# Side-chain swaps in a minibinder against ligand-binding protein SH3

Target, ligand-binding protein SH3 from Enterobacteriaceae (possibly a single domain of it): MKAVSYPLQTTVKVIRDYRSAYPDPLTIREGERAQISHCDLQWRGWIWVTLESGKAGWAPQQLFTPVSAHQGVCQQPYCAHELTVQTGEQLTVHQSLNGWYLAEKADGDLGWVPQEHVAPV

Starting minibinder, 72 residues: MSQLEREAEEVLEDLLYFMERFAEVTRALRERAGEMSEFERQENRELAEDYAGAIAFNAQAYAEALREIAAQ

Backbone model:
Amino acid sequence: MKAVSYPLQTTVKVIRDYRSAYPDPLTIREGERAQISHCDLQWRGWIWVTLESGKAGWAPQQLFTPVSAHQGVCQQPYCAHELTVQTGEQLTVHQSLNGWYLAEKADGDLGWVPQEHVAPV
Amino acid sequence: MSQLEREAEEVLEDLLYFMERFAEVTRALRERAGEMSEFERQENRELAEDYAGAIAFNAQAYAEALREIAAQ
């Protein structure tokens, strides 16, 4: 996945455990078309997308260009993988979108974690 | 209200939300930068960029929804 540049490689510390909700994360390729369902109450900036294969998941709306009321084209590679982390763990932040960080664990696992579950070191 | 009109209204609500967040962070950058560290200024620039991306998406989605409504 091509990350939006984060101007500083920031280390954060997990302050509250987070467990991934999705064992089989959505993967989208650049240029891939998706059906878009908008959810406006709880997940501002995240859209529910469904690929032609039927695979579905949450994705940041900033990565898509709408082509109709219900369809968009993904403008970069994206993976919806979420990290499972424990309090005290340190992570390297690569990207920030819509209240989540794309972050990397010490073992190289790269995925999304809620910003409220971490704090700057 | 039709389903399409309801969906257009939801998109508009998000557009307005992100416009307000964008205005807040850009105003802070214009008016209070001297009170911020360089780290804080950069964080606010990144927030502004993220909000601008959300505005661009929702503005385009809203325009598409309006075109479809007009075509009915």

The binder met the target with two helices. Helix 1 faced target loop residues, including Arg44, Gly45 and His70. Helix 2 ran from target Tyr6 and Leu97, past the polar pair Gln61 and Gln62, to the stretch from Pro66 to Ala69.

All structures and outcomes described here came from computational prediction, and none was measured in a laboratory. Each variant carried one swap and was compared with the baseline, the best design up to that point. A swap was carried forward only if it improved on the baseline.

## The polar face of helix 2 and neighbouring helix 1

The first variant carried Glu46→Asn in helix 2, where the glutamate lay against target Tyr6. The swap raised predicted affinity and was retained. Asn46 also rested on Tyr6, so the contacts did not explain the gain, although a shorter, uncharged side chain may have been easier to accommodate there.

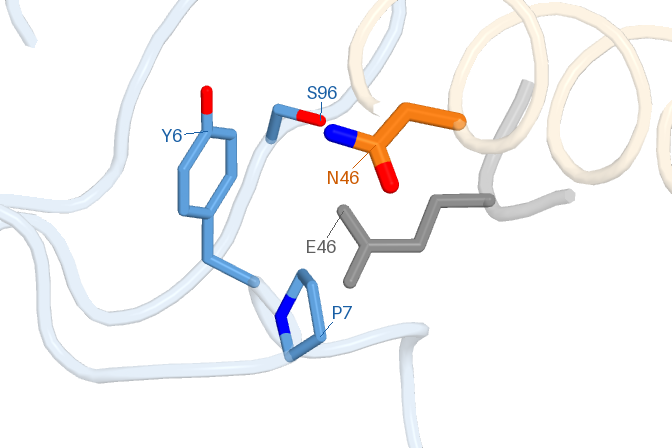
Binder Glu46→Asn, with the old side chain in gray, the new one in orange, and target Tyr6, Pro7 and Ser96 in blue. In every panel, a dashed line is a polar contact in that particular model; a bond that most other predictions lack is treated as absent in the text.

Asn58→Leu replaced a helix 2 amide that hydrogen-bonded to target Gln61. The modelled grip of this variant loosened, and Asn58 stayed. Leucine still touched Gln61, but its side chain cannot form hydrogen bonds. Placing hydrocarbon against the glutamine probably left that polar group less well satisfied.

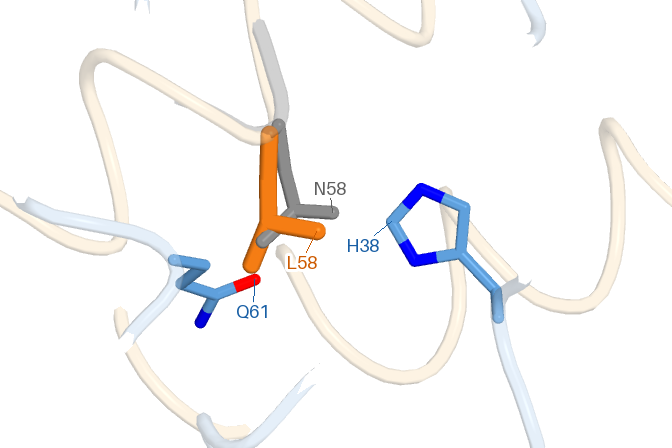
Binder Asn58→Leu beside target His38 and Gln61.

Val11→Ala trimmed a helix 1 residue that had no persistent contact with the target. Taken on its own, the swap appeared binding-neutral in the prediction and was not kept. Alanine likewise found no lasting partner, suggesting that little at the interface depended on the extra methyl groups of valine.

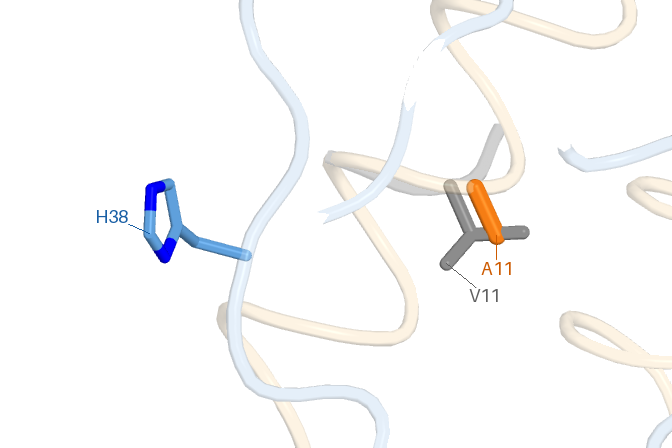
Binder Val11→Ala with target His38.

Asp50→Val altered a helix 2 residue that leaned on target Leu97, hydrogen-bonded to the backbone of target Asn98, and used its own backbone to bond to target Gln62. The result for computed binding was parity with the baseline, which kept Asp50. Valine preserved the Leu97 contact and the bond to Gln62 but lost the bond to Asn98. That bond may have been worth little, or nonpolar packing may have offset its loss.

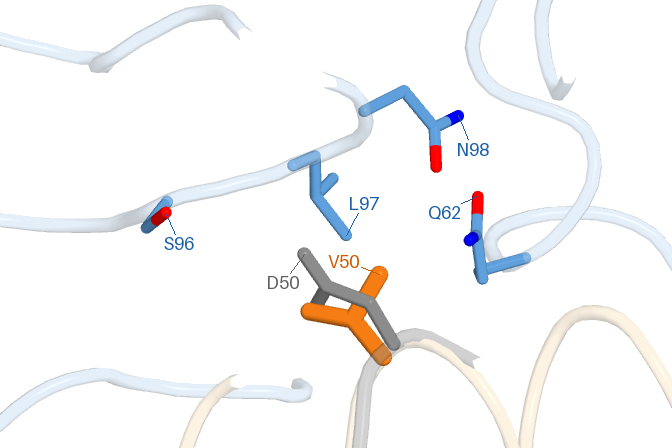
Binder Asp50→Val with target Gln62, Ser96, Leu97 and Asn98.

Ala54→Asn enlarged a helix 2 residue that only grazed target Gln61 and Gln62. All told, the variant was predicted to bind more strongly, and it became the baseline. Asn54 hydrogen-bonded to target Gln61 and Asn98, while binder Asp50 now engaged Gln62 through its side chain instead of its backbone. An amide can both donate and accept hydrogen bonds, which probably let it link polar groups that a methyl could not.

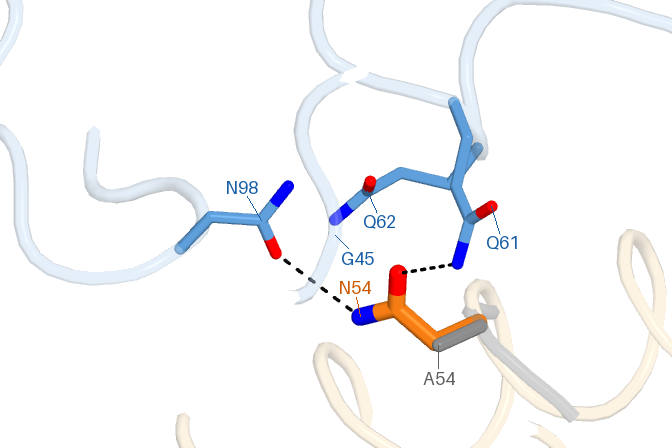
Binder Ala54→Asn among target Gly45, Gln61, Gln62 and Asn98.

## The target's Ala69 loop and Gln61 patch

Glu68→Met lay near the end of helix 2, where the glutamate rested on target Ala69 and hydrogen-bonded to its backbone. With this modification, expected affinity fell, and the swap was dropped. Met68 had no stable hold on the target. Binder Phe57 also lost contact with target His38 and Ile47, and binder Glu64 with target Val67, suggesting that the glutamate helped seat this whole stretch of helix.

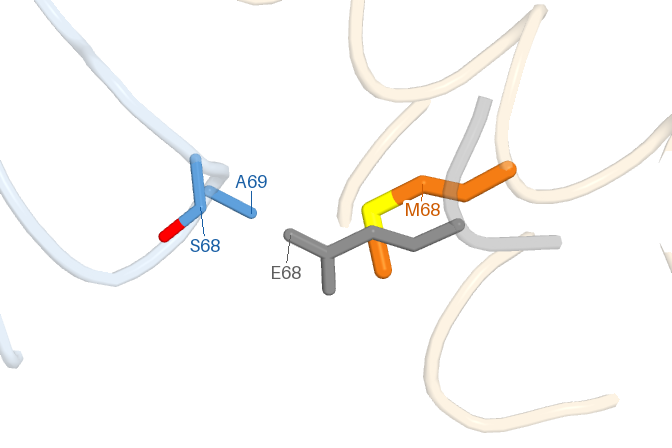
Binder Glu68→Met near target Ser68 and Ala69.

Asn54→Thr exchanged the amide that bonded to target Gln61 and Asn98 for a shorter, branched side chain bearing a hydroxyl. The swap lowered predicted affinity, so Asn54 remained. Threonine lay against target Gln62 without making those bonds, and binder Asp50 reverted to its backbone bond with Gln62. Polarity alone seemed insufficient without the reach and geometry of asparagine.

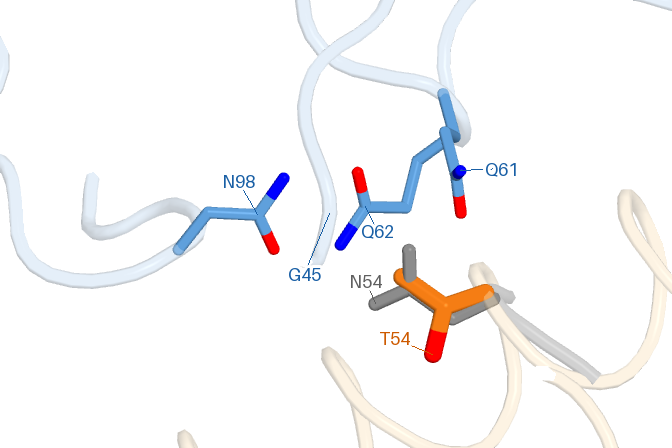
Binder Asn54→Thr among target Gly45, Gln61, Gln62 and Asn98.

Asn58→Ser shortened a residue that, in the baseline containing Asn54, only brushed target Gln61. The computed grip neither tightened nor loosened, and Asn58 was kept. Serine made the same glancing contact. Binder Asn54 may have taken over as the partner of Gln61, leaving a small polar residue adequate at position 58. Leucine had been tested before that change, so the two swaps were not strictly comparable.

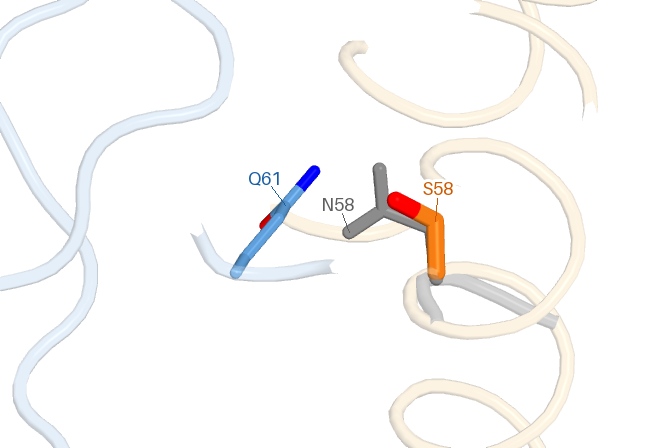
Binder Asn58→Ser with target Gln61.

Glu68→Arg reversed the charge of the residue that touched target Ala69 and bonded to its backbone. By itself, the swap appeared to disfavor modelled binding, and it was discarded. Arginine still touched Ala69 but made no hydrogen bond. Binder Val11, which by then contacted target His38, lost that contact, and binder Phe57 parted from target His38 and Ile47. As with methionine, the likely deficit was a good acceptor for a backbone NH, a role suited to a carboxylate.

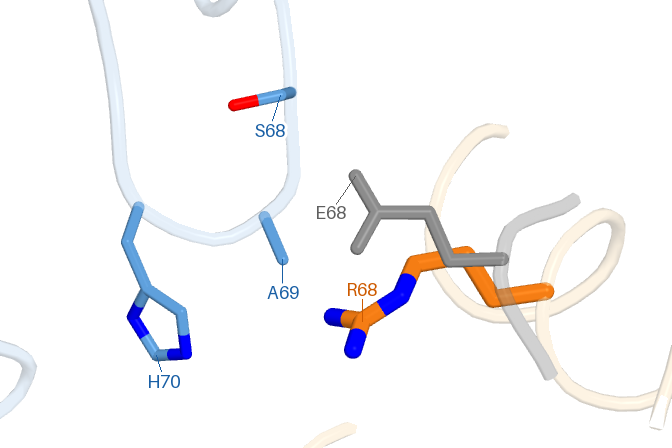
Binder Glu68→Arg near target Ser68, Ala69 and His70.

## The target's Pro66 surface and Arg44 loop

Phe57→Leu removed a helix 2 aromatic ring nestled among target Ile36, His38, Ile47, Gln61, Phe64 and Pro66. The result for predicted binding was a large loss relative to the baseline, and Phe57 stayed. Leucine reached only target Gln61, Gln62 and Pro66. Further along, binder Ala61 lost target Pro66, binder Glu64 lost target Val67, and binder Glu68 lost its bond to target Ala69. The ring probably anchored the helix in a largely hydrophobic pocket that leucine could not fill.

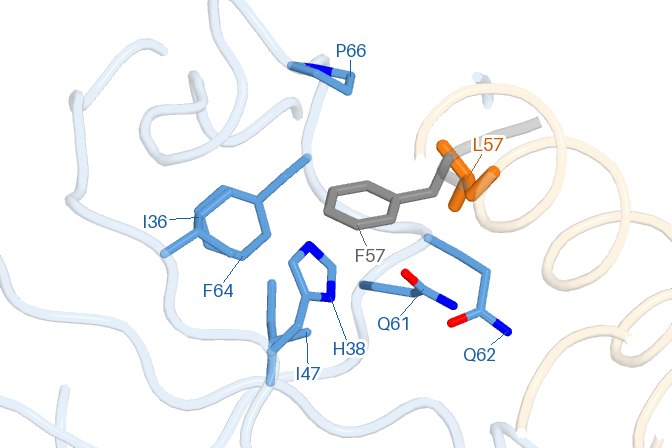
Binder Phe57→Leu with target Ile36, His38, Ile47, Gln61, Gln62, Phe64 and Pro66.

Gln60→Met changed a helix 2 residue lying against target Pro66. Overall, the variant was predicted to bind no differently and was not adopted. Methionine kept the Pro66 contact and extended to target Thr65. The added contact may have been too exposed to repay the cost of ordering a flexible side chain.

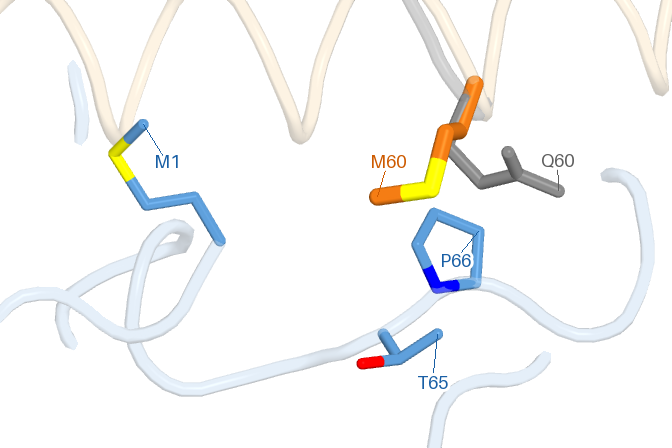
Binder Gln60→Met with target Met1, Thr65 and Pro66.

Asp14→Pro removed a helix 1 carboxylate that formed a salt bridge with target Arg44. With the binder so modified, computed affinity held steady, and Asp14 was left in place. Proline scarcely reached Arg44. Binder Gln60 gained a hydrogen bond to the backbone of target Pro66, while binder Phe57 and Glu68 lost their packing against target Ile47 and Ala69, respectively. The salt bridge seemed dispensable, although proline generally destabilizes helices and its tolerance here warranted caution.

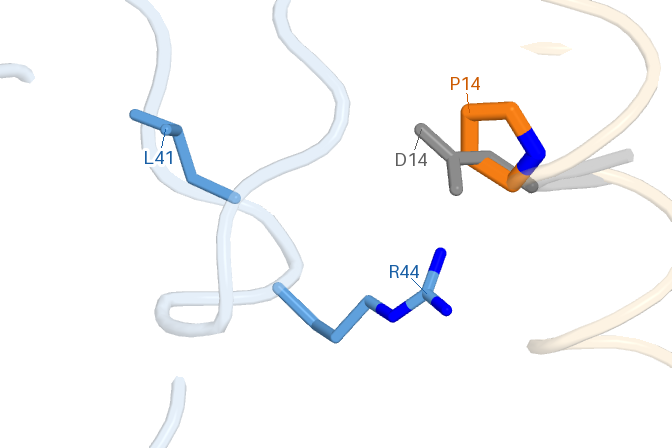
Binder Asp14→Pro near target Leu41 and Arg44.

## The centre of helix 2

Ala56→Arg placed a long, positively charged side chain where alanine had no regular target partner. The swap raised modelled affinity and joined the baseline. Arg56 hydrogen-bonded to the backbone of target Gln62 and Phe64. Its length probably brought the guanidinium group, a good hydrogen-bond donor, within reach of backbone carbonyls, with no need for an acidic partner.

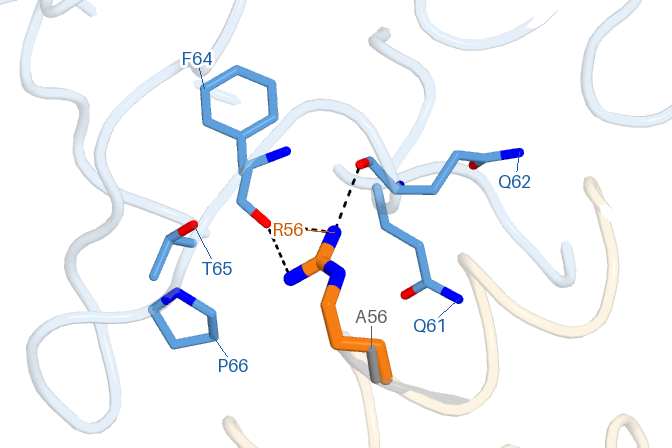
Binder Ala56→Arg with target Gln61, Gln62, Phe64, Thr65 and Pro66.

Asn54→Leu put a nonpolar side chain of similar shape in place of the amide bonded to target Gln61 and Asn98. The predicted grip loosened, and the baseline stood. Leucine pressed against target Gly45, Gln61 and Gln62 without those bonds. Binder Asn46 gained contact with target Ser96, and binder Asp50 returned to its backbone bond with Gln62, while binder Phe57 and Glu64 lost target Ile47 and Ser68, respectively. Together with alanine and threonine, leucine pointed to hydrogen bonding as the likely advantage of asparagine.

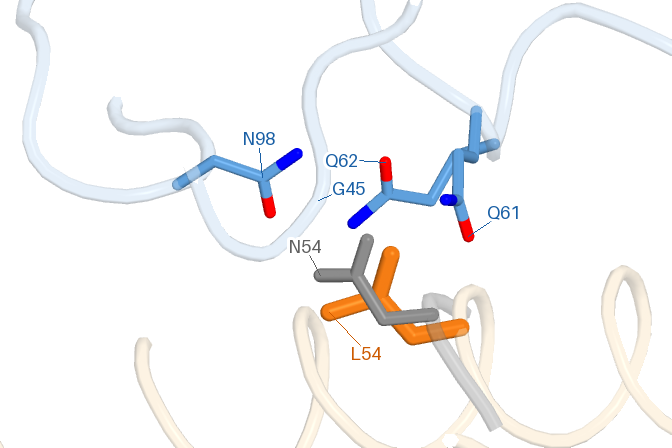
Binder Asn54→Leu among target Gly45, Gln61, Gln62 and Asn98.

## Flanking positions on both helices

Phe39→Tyr added a hydroxyl to a ring early in helix 2 that touched target Thr10 and Pro120. In isolation, the swap appeared neutral for predicted binding and was not carried forward. Tyrosine retained only Pro120. Binder Glu43 lost a hydrogen bond to target Tyr101, whereas binder Asn54 gained packing and a hydrogen bond with target Gln62. These changes may have cancelled out.

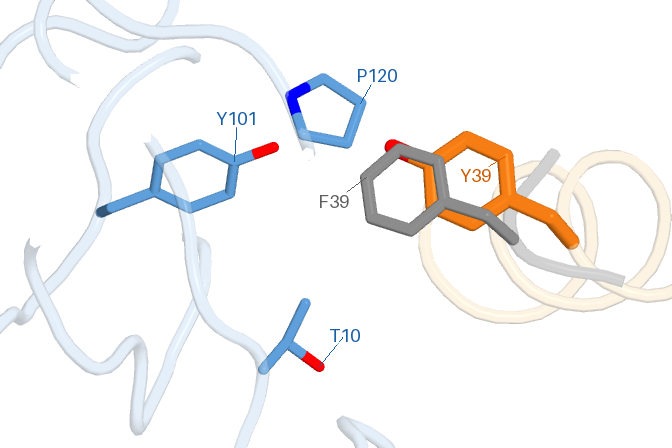
Binder Phe39→Tyr with target Thr10, Tyr101 and Pro120.

Phe18→Glu replaced a helix 1 ring that lay over target Arg44 and Gly45. Computed binding came out level with the baseline, which kept Phe18. Glutamate made no sustained target contact, even with the oppositely charged Arg44. Binder Asn46 and Asn54 gained packing against target Ser96 and Gln61, respectively, and binder Asp50 switched to its backbone bond with target Gln62. The ring's contact with this loop apparently contributed little.

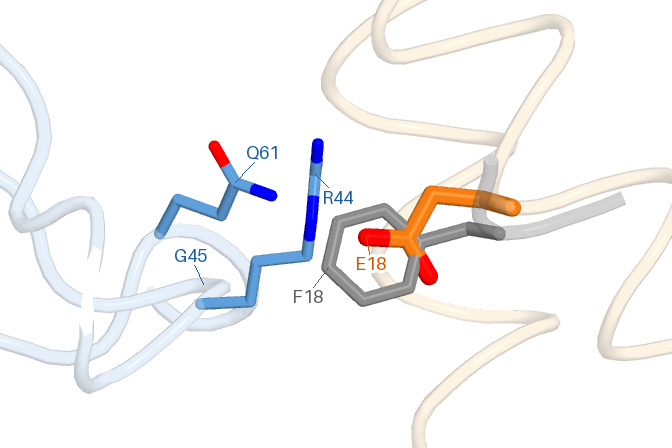
Binder Phe18→Glu with target Arg44, Gly45 and Gln61.

Ala61→Leu enlarged a residue that touched target Pro66, one helical turn beyond binder Phe57. All told, the variant was expected to bind more strongly, and it became the baseline. Leu61 kept Pro66 and also reached target His38 and Ala69, although binder Asp50 lost its hydrogen bond to target Gln62. Leucine probably filled space that alanine had left open, extending the buried surface beside Phe57.

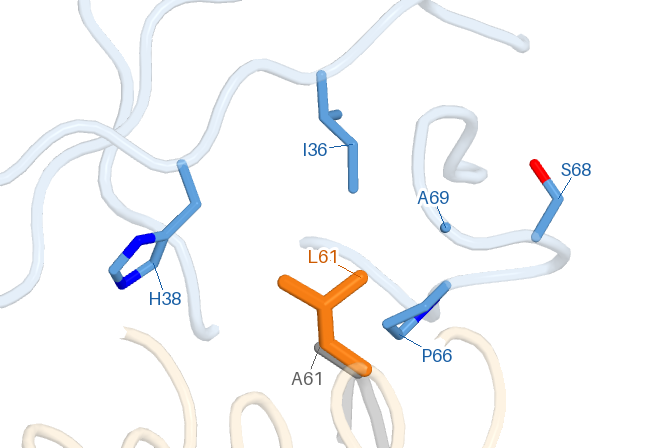
Binder Ala61→Leu with target Ile36, His38, Pro66, Ser68 and Ala69.

Tyr17→His substituted a smaller ring for the helix 1 tyrosine resting on target Arg44. With this change, predicted affinity held steady, and Tyr17 stayed. Histidine lay against Arg44 as well, suggesting that either ring served at this position.

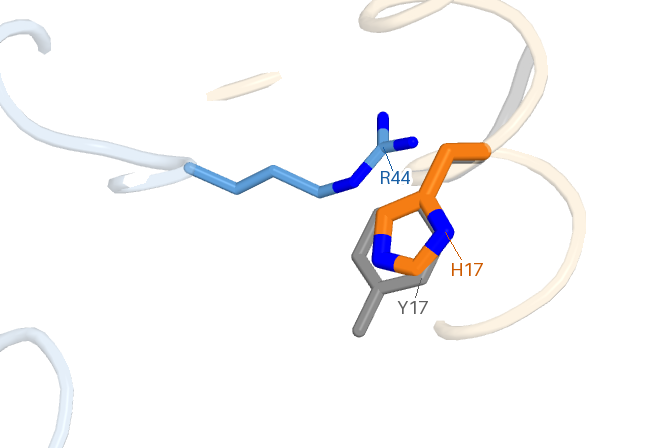
Binder Tyr17→His beside target Arg44.

## The assembled interface

The best design combined Glu46→Asn, Ala54→Asn, Ala56→Arg and Ala61→Leu. It was predicted to bind far better than the starting design, and its interface was modelled with confidence.

Final sequence: MSQLEREAEEVLEDLLYFMERFAEVTRALRERAGEMSEFERQENRNLAEDYAGNIRFNAQLYAEALREIAAQ

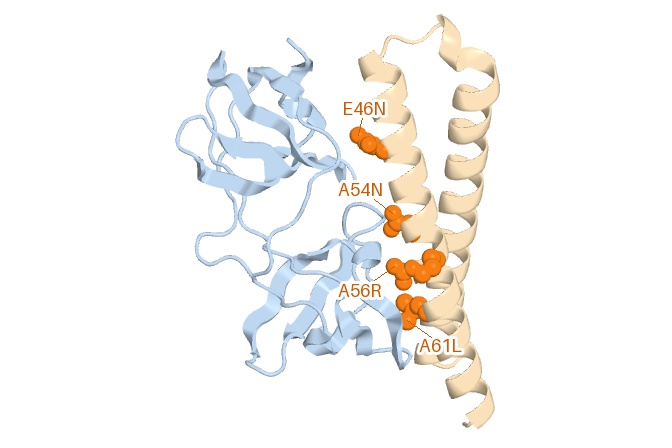
The whole final complex, with the target in pale blue, the binder in pale orange, and side chains that differ from the start as orange spheres.

The predictions favored a binder that engaged this target mainly through helix 2. At its centre, they favored an aromatic ring at binder position 57, against target Ile36, Ile47, Phe64 and Pro66, with leucine at 61 extending the hydrophobic contact. Around these, they favored well-placed hydrogen bonds: asparagine at 54 for target Gln61 and Asn98, a long donor such as arginine at 56 for the backbone of target Gln62 and Phe64, and an acceptor such as glutamate at 68 for the backbone of target Ala69. Asparagine was preferred to glutamate at 46, for reasons that remained unclear.

The choices to avoid, according to the predictions, were above all leucine in place of the ring at binder position 57, along with threonine or leucine at 54, leucine at 58, and methionine or arginine at 68. Binder positions 11, 14, 17, 18, 39, 50 and 60 each tolerated the one swap tried, and 58 tolerated serine, making these the likeliest places to allow variation.